# Design review: a nanobody against Photobacterium MreB

The starting design is a 125-residue nanobody that sits against Photobacterium rod shape-determining protein MreB, using its CDR2, CDR3 and one face of its framework. All structures and outcomes here are computational predictions and have not been measured experimentally. Residues are numbered sequentially along each chain, without an antibody numbering scheme.

Target, possibly one domain of the protein: MNRLRQYRRVIYIQVAQDQVTVTDARTGKSVTENSEMPFSSRRLAVGHFYRAADTLKRAYLQLYPRSFSLLEPIIVIHQRYLCEEGLSLVEERVLLELSGLIKSRYRYIWQGEPLSPAQLLAGEYQS

Starting design: QVQLVETGGGLVQAGGSLRLSCAASGRGSSRYILAWFRQAPGTEREFVALISRDGRTLYADSVKGRFVISRDNDKNMAYLQMNSLKSEDTAIYYCGAIRSSSDSDDDDPDLPAYWGQGTQVTVSS

Here is the predicted structure of the unmutated complex.
Amino acid sequence: MNRLRQYRRVIYIQVAQDQVTVTDARTGKSVTENSEMPFSSRRLAVGHFYRAADTLKRAYLQLYPRSFSLLEPIIVIHQRYLCEEGLSLVEERVLLELSGLIKSRYRYIWQGEPLSPAQLLAGEYQS
Amino acid sequence: QVQLVETGGGLVQAGGSLRLSCAASGRGSSRYILAWFRQAPGTEREFVALISRDGRTLYADSVKGRFVISRDNDKNMAYLQMNSLKSEDTAIYYCGAIRSSSDSDDDDPDLPAYWGQGTQVTVSS
């Protein structure tokens, strides 16, 4: 049982083709940023790591411009492009590295249907 | 390795005030987030307030505006000033020490790594 979990931010990161959306599950606010240069390729949703990282950073800073938090957030990262047959272990590792731009030990990879704020707050990314 | 001792509990009339103290000791104890939790009979232990070393605070909604947490880093003490007390505040109050870093692999960072023995607060109507 996690008595502080309800006080942590829950940050939902969706990685689409050359695009990153960051959603704060508690407020429902979202920011979508398109990459300045393509980060996707025909084979990999994240083909150019640093371009995807820049895109994520820009979206995150718009959502949290004064980005200090007393508690580490919960981060859920969800690849939405080139994922029809699931993710390889390499793709999972790339998503974990990408989410590492936000300091937290609570990082989860989600696969499947997009999660609503209510589903995120209910912890449905763990199943 | 970190020891926490709560003092200041007791019986108080509704509407009254009480101040709890938590003395922390042991190696590295000054680096922890200090927190108060409480447990009423028949319930789970619930979060009340926490304070980081640099003075940032977080409060449970049920106590916001009535309770004030503070700390004295030189004395390695945390304090909980409880005002406008209600019968619903009756509980055993526990001090806890929470690791603020993700560099430990043996703790649940959503729970204190260390707990005190608790101090009873009873609010009479």

Framework residues F37, E44, R45 and F47 meet the target's N-terminal stretch at M1, R3, L4 and Y7. In CDR2, L50, R56 and L58 cover a mostly hydrophobic surface formed by target L4, Y7, F68, L70 and L71. In CDR3, S104 and P109 reach target R105, P109 also contacts target R8 and Y106, and D110 and L111 lie along the target's N-terminus. Apart from helical Y7, these target residues are in loops.

## CDR3 and the target's N-terminus

Step 1 tries D110S in CDR3, and the modelled interaction gets weaker. In the starting design, D110 rests against target N2 and hydrogen-bonds to it, pairs its backbone with that of target L4, and forms a salt bridge with target R8. Serine is shorter and uncharged, so it probably gives up the salt bridge, although the variant cannot be placed reliably enough to tell. The start remains the reference, the best design so far on which each step builds.

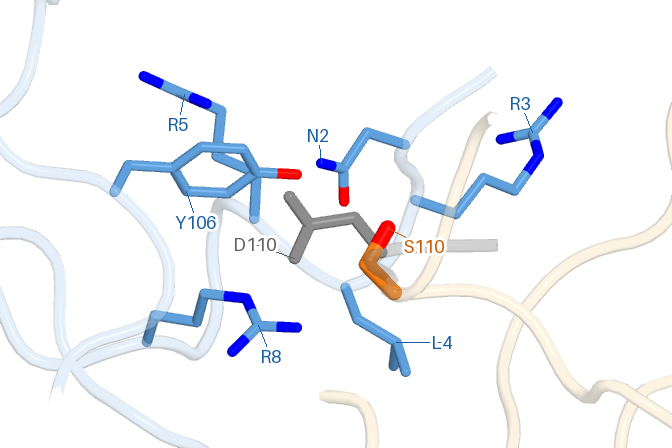
D110S beside target N2, R3, L4, R5, R8 and Y106, with the old side chain in gray, the new one in orange and target residues in blue. Only one of the repeated predictions is pictured each time, with dashes for its possible hydrogen bonds; the description keeps to bonds found in a majority of the models.

Step 2 pairs P109F with D110M, and the modelled interface deteriorates. P109 lies against target R105 and Y106 while its backbone hydrogen-bonds to target R8. The variant has no dependable pose. Losing proline's rigidity or aspartate's charge could each be costly beside these arginines, and their effects cannot be separated.

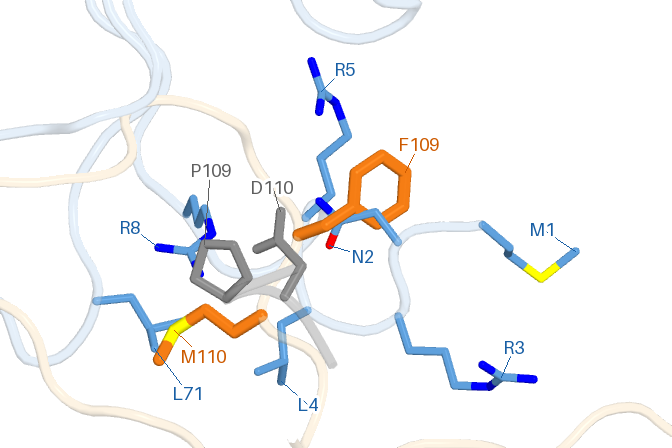
P109F and D110M, laid onto the earlier design's pose, with target M1, N2, R3, L4, R5, R8 and L71.

In step 3, the CDR3 substitutions S101R, D107L and D110S together weaken the modelled interaction. S101 only grazes target E72 and R105, and D107 only grazes target R105. Where their replacements sit is uncertain. D110S is already unfavorable alone, and the added substitutions fail to rescue it.

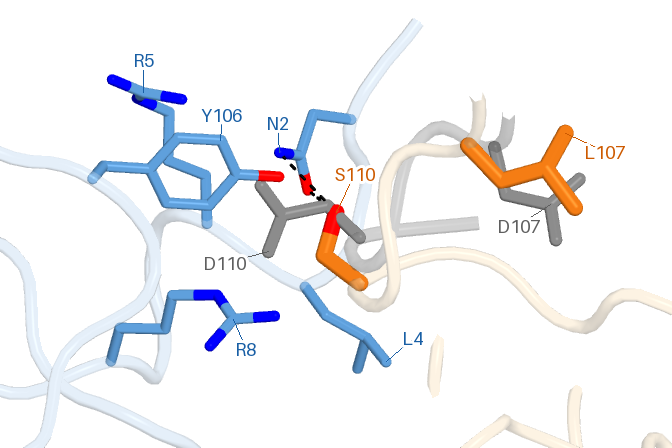
D110S and D107L with target N2, L4, R5, R8 and Y106.

Step 4 combines I98L, D107Y and L111G in CDR3, and the modelled interface improves. Position 98 brushes target L4 both before and after. Y107 has no stable partner at this stage, G111 gives up the leucine's packing against target R3, and binder R56 loses target F68. These contacts do not explain the gain, though glycine may let the loop settle differently. All three substitutions enter the reference.

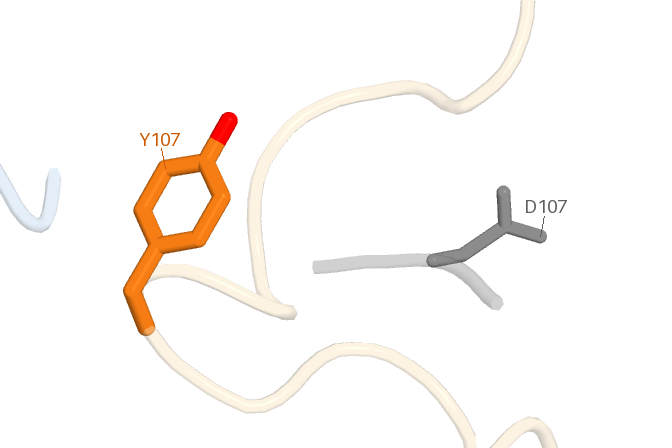
D107Y, with the old binder laid onto the new pose and no target residue near enough to draw.

## Around target L4, Y7 and L70

Step 5 introduces I33Y in CDR1 and L58W in CDR2, and the modelled interaction gets much weaker. In the reference, I33 just reaches target L70, while L58 packs against target Y7 and L71. The variant cannot be positioned with confidence. Two larger aromatic side chains may crowd this surface, but neither is tested alone.

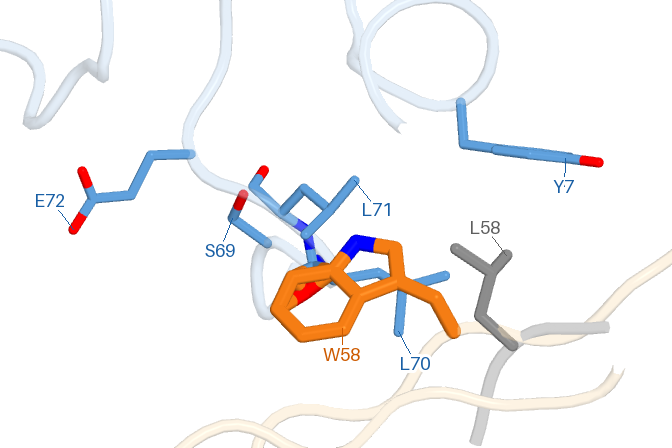
L58W with target Y7, S69, L70, L71 and E72.

With L98R and D110E in step 6, the modelled interface deteriorates sharply. L98 lightly touches target L4, and in this reference D110 makes only glancing contact with target N2, R3, L4, R5 and Y106. No reliable pose emerges for the variant. Arginine may be unwelcome near a leucine in a basic stretch, and glutamate, though still acidic, may carry its charge too far out.

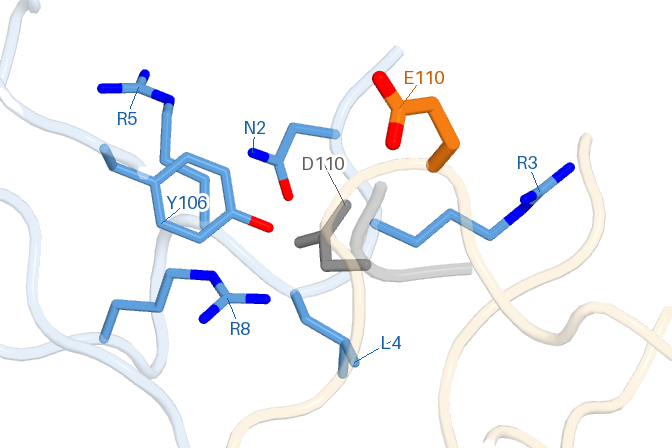
D110E, laid onto the earlier design's pose, with target N2, R3, L4, R5, R8 and Y106.

Step 7 makes R56E and Y59M in CDR2, and the modelled interaction gets stronger. E56 keeps the arginine's contact with target L70 and recovers target F68, while M59 skims target Y7 as the tyrosine does. Over in CDR3, S102 now hydrogen-bonds to target E72 through both backbone and side chain, and packs against target R105. Reversing the charge may suit a site rich in basic residues, although E56 forms no salt bridge and the credit belongs to the pair. Both are carried forward.

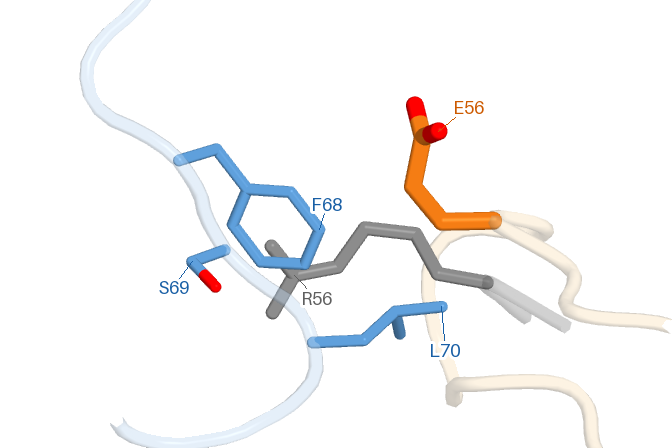
R56E with target F68, S69 and L70.

## The target loops at F68–E72 and K103–Y106

Step 8 brings together I33Y in CDR1 and S101R and D103R in CDR3; the modelled interface deteriorates. Y33 packs against target L70, and R101 remains as loosely associated with target E72 and K103 as the serine. R103 loses the salt bridge from binder D103 to target K103 and finds no lasting substitute.

Elsewhere, binder L50, L98 and P109 gain contacts with target L71, L4 and R105, respectively. However, binder Y107 loses the hydrogen bond to target Y106 that it makes in the current reference, and D110 loses its packing on target M1 and its bond to the backbone of target N2. The added packing apparently cannot offset these losses and the extra positive charge near a lysine.

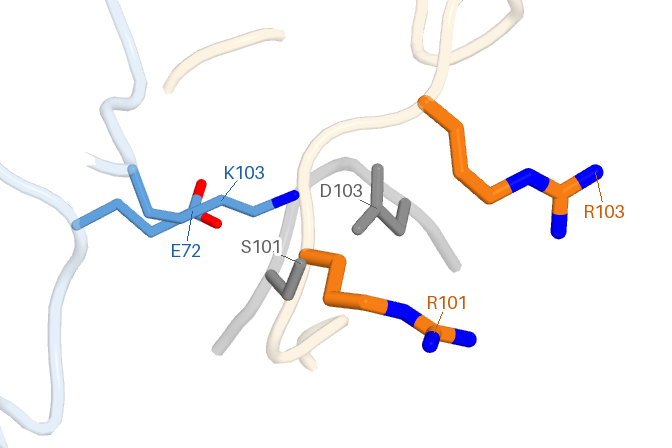
S101R and D103R with target E72 and K103.

Step 9 is the single CDR2 substitution L50V, which leaves the modelled interaction far weaker. L50 sits against target L70 in the reference, and the valine variant has no trustworthy placement. Valine is also hydrophobic but is shorter and branches closer to the backbone, which suggests that reach and shape matter here.

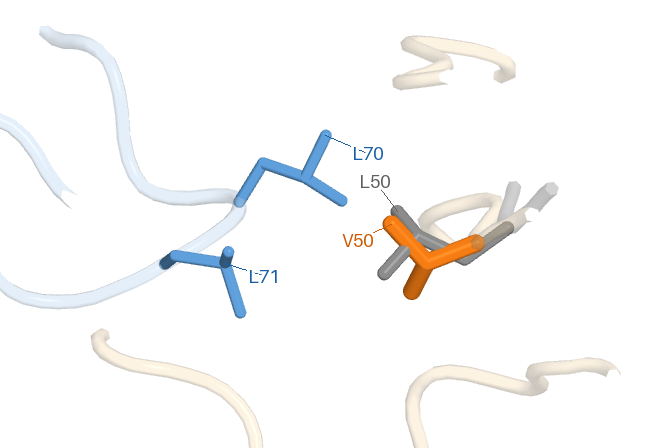
L50V with target L70 and L71.

In step 10, E56D in CDR2 accompanies D110N in CDR3, and the modelled interface deteriorates greatly. D56 still packs against target F68 and L70. The reference's D110 contacts target M1 and hydrogen-bonds to the backbones of target N2 and R3, whereas N110 lies against target R3 and pairs with the backbone of target L4. Binder P109 regains its bond to target R8, but S102 loses its hold on target E72 and R105. The backbone pairing thus slips by one residue, plausibly because the charge at 110 is gone, though E56D may contribute.

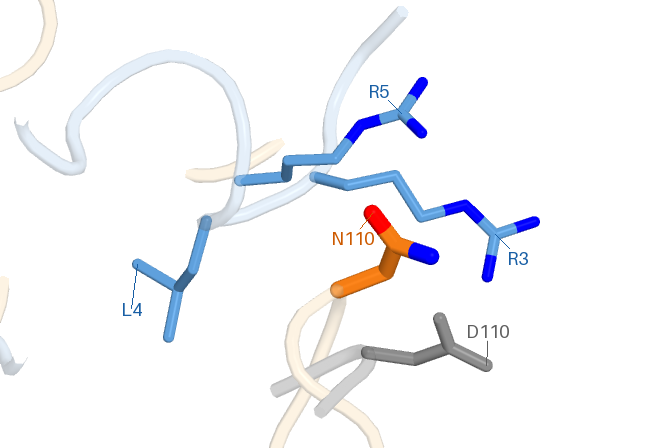
D110N, with the old binder laid onto the new pose, beside target R3, L4 and R5.

Step 11 tests S101R alone, and the modelled interaction weakens. Arginine turns a faint contact with target E72 into packing, without a salt bridge, and binder D110 gains packing against target N2. Meanwhile, S102 loses its hydrogen bonds to target E72, and F37 loses target L4. The bulky side chain seems to disturb a neighbor better placed to engage that glutamate.

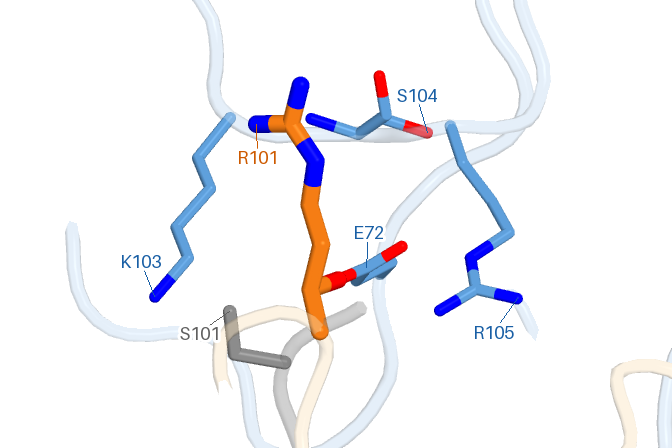
S101R with target E72, K103, S104 and R105.

Step 12 couples L58E in CDR2 with S101D in CDR3, and the modelled interface deteriorates severely. The variant's contacts are too uncertain to read. Since S101 only skirts target E72 and K103, the likelier cause is a carboxylate where L58 covers target Y7 and L71, but this step does not isolate it.

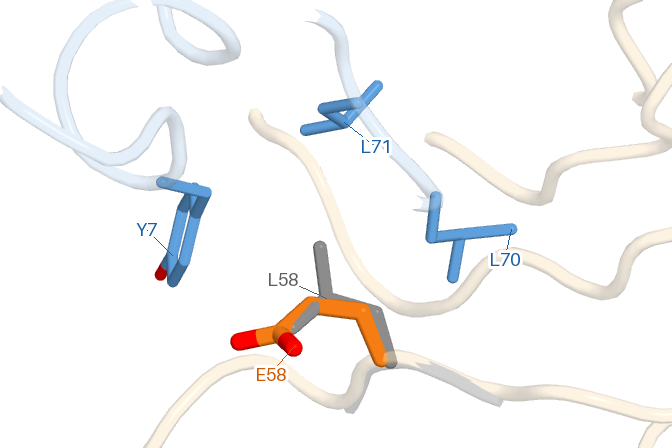
L58E with target Y7, L70 and L71.

After L58A and Y107R in step 13, the modelled interaction is much weaker. No credible pose is found. Alanine would remove most of the leucine's contact with target Y7 and L71. Arginine would put a positive charge where Y107 lies against target R105 and hydrogen-bonds to target Y106. Either change could account for the result.

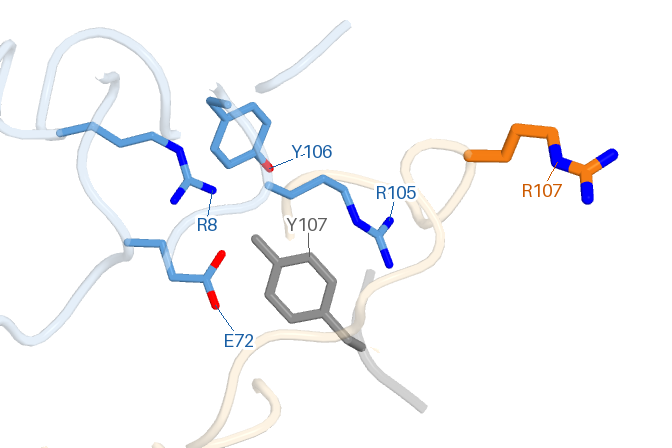
Y107R, laid onto the earlier design's pose, with target R8, E72, R105 and Y106.

Step 14 makes only D103Q in CDR3, and the modelled interface deteriorates. The salt bridge with target K103 gives way to a passing contact. Binder L98 gains packing against target L4, but Y107 loses its hydrogen bond to target Y106, and D110 its backbone pairing with target R3. Together with step 8, this suggests that the acid at binder position 103 helps hold the wider loop in place.

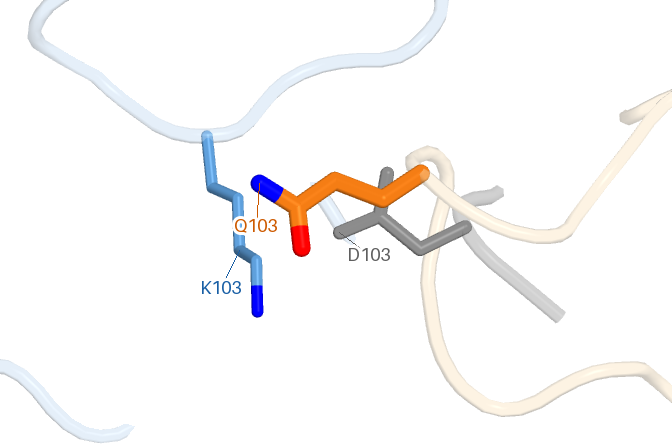
Binder substitution D103Q with target K103.

## CDR1 at the periphery

Step 15 tries R31S in CDR1, and the modelled interaction gets stronger. Neither side chain makes a persistent contact with the target. Elsewhere, binder P109 gains packing against target R105, and D110 loses its hydrogen bond to the backbone of target N2. The effect appears indirect, perhaps through reduced positive charge or a change in loop shape. The substitution is kept.

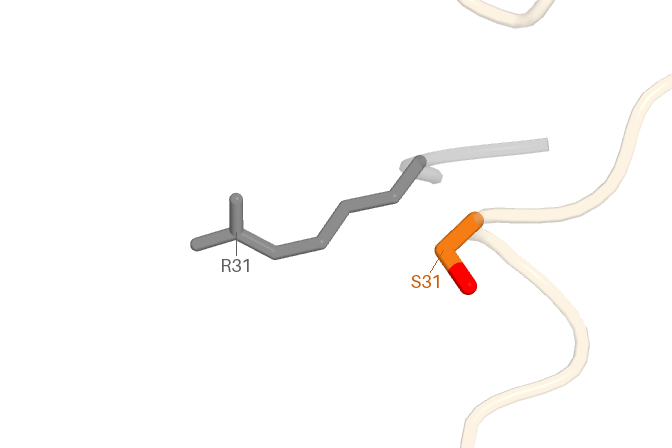
R31S, with no target residue near enough to draw.

## The interface as a whole

The best design is the one from step 15, carrying R31S, R56E, Y59M, I98L, D107Y and L111G. Its modelled interaction is far stronger than that of the start, and its interface is predicted with confidence.

Final design: QVQLVETGGGLVQAGGSLRLSCAASGRGSSSYILAWFRQAPGTEREFVALISRDGETLMADSVKGRFVISRDNDKNMAYLQMNSLKSEDTAIYYCGALRSSSDSDDYDPDGPAYWGQGTQVTVSS

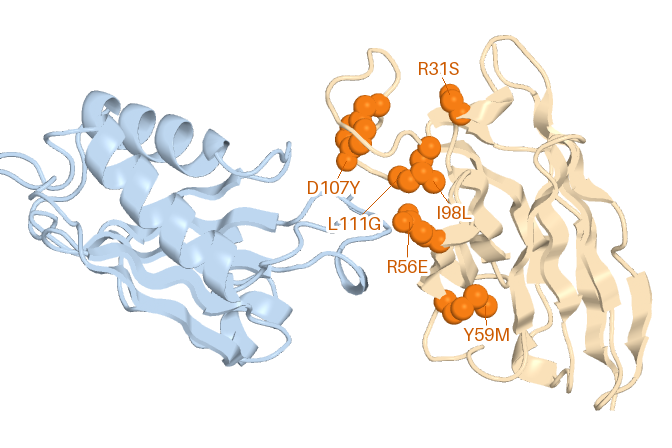
The final complex, with the target in pale blue, the binder in pale orange and side chains that differ from the start as orange spheres.

The predictions favor a well-fitted hydrophobic face over target L4, Y7 and L70, supplied by binder F37, F47, L50 and L58. Leucine is preferred to valine at 50. Every variant replacing L58 also fares much worse, though each carries a second substitution. Around this face, binder E56 lies against target F68 and L70, while E44 and W115, neither of them varied, meet target M1 and R3, respectively.

In CDR3, the predictions favor aspartate at 103 for the salt bridge to target K103, and aspartate at 110, which ends up bonded to the backbones of target M1 and R3. No variant replacing either improves the modelled interface. A small serine at 101 appears to leave S102 free to hydrogen-bond to target E72, while Y107 and P109 engage target R105 and Y106.

The changes to avoid, by these predictions, are resizing the CDR2 leucines, removing those two aspartates and adding arginine to CDR3. Every step that introduces an arginine weakens the modelled interaction, and both that remove one strengthen it, although most of these involve other substitutions. Acidity alone is not enough, since the L58E and S101D pair fares badly. The favored binder keeps its hydrophobic face intact, carries little surplus positive charge, and places its CDR3 acids at target K103 and the N-terminus.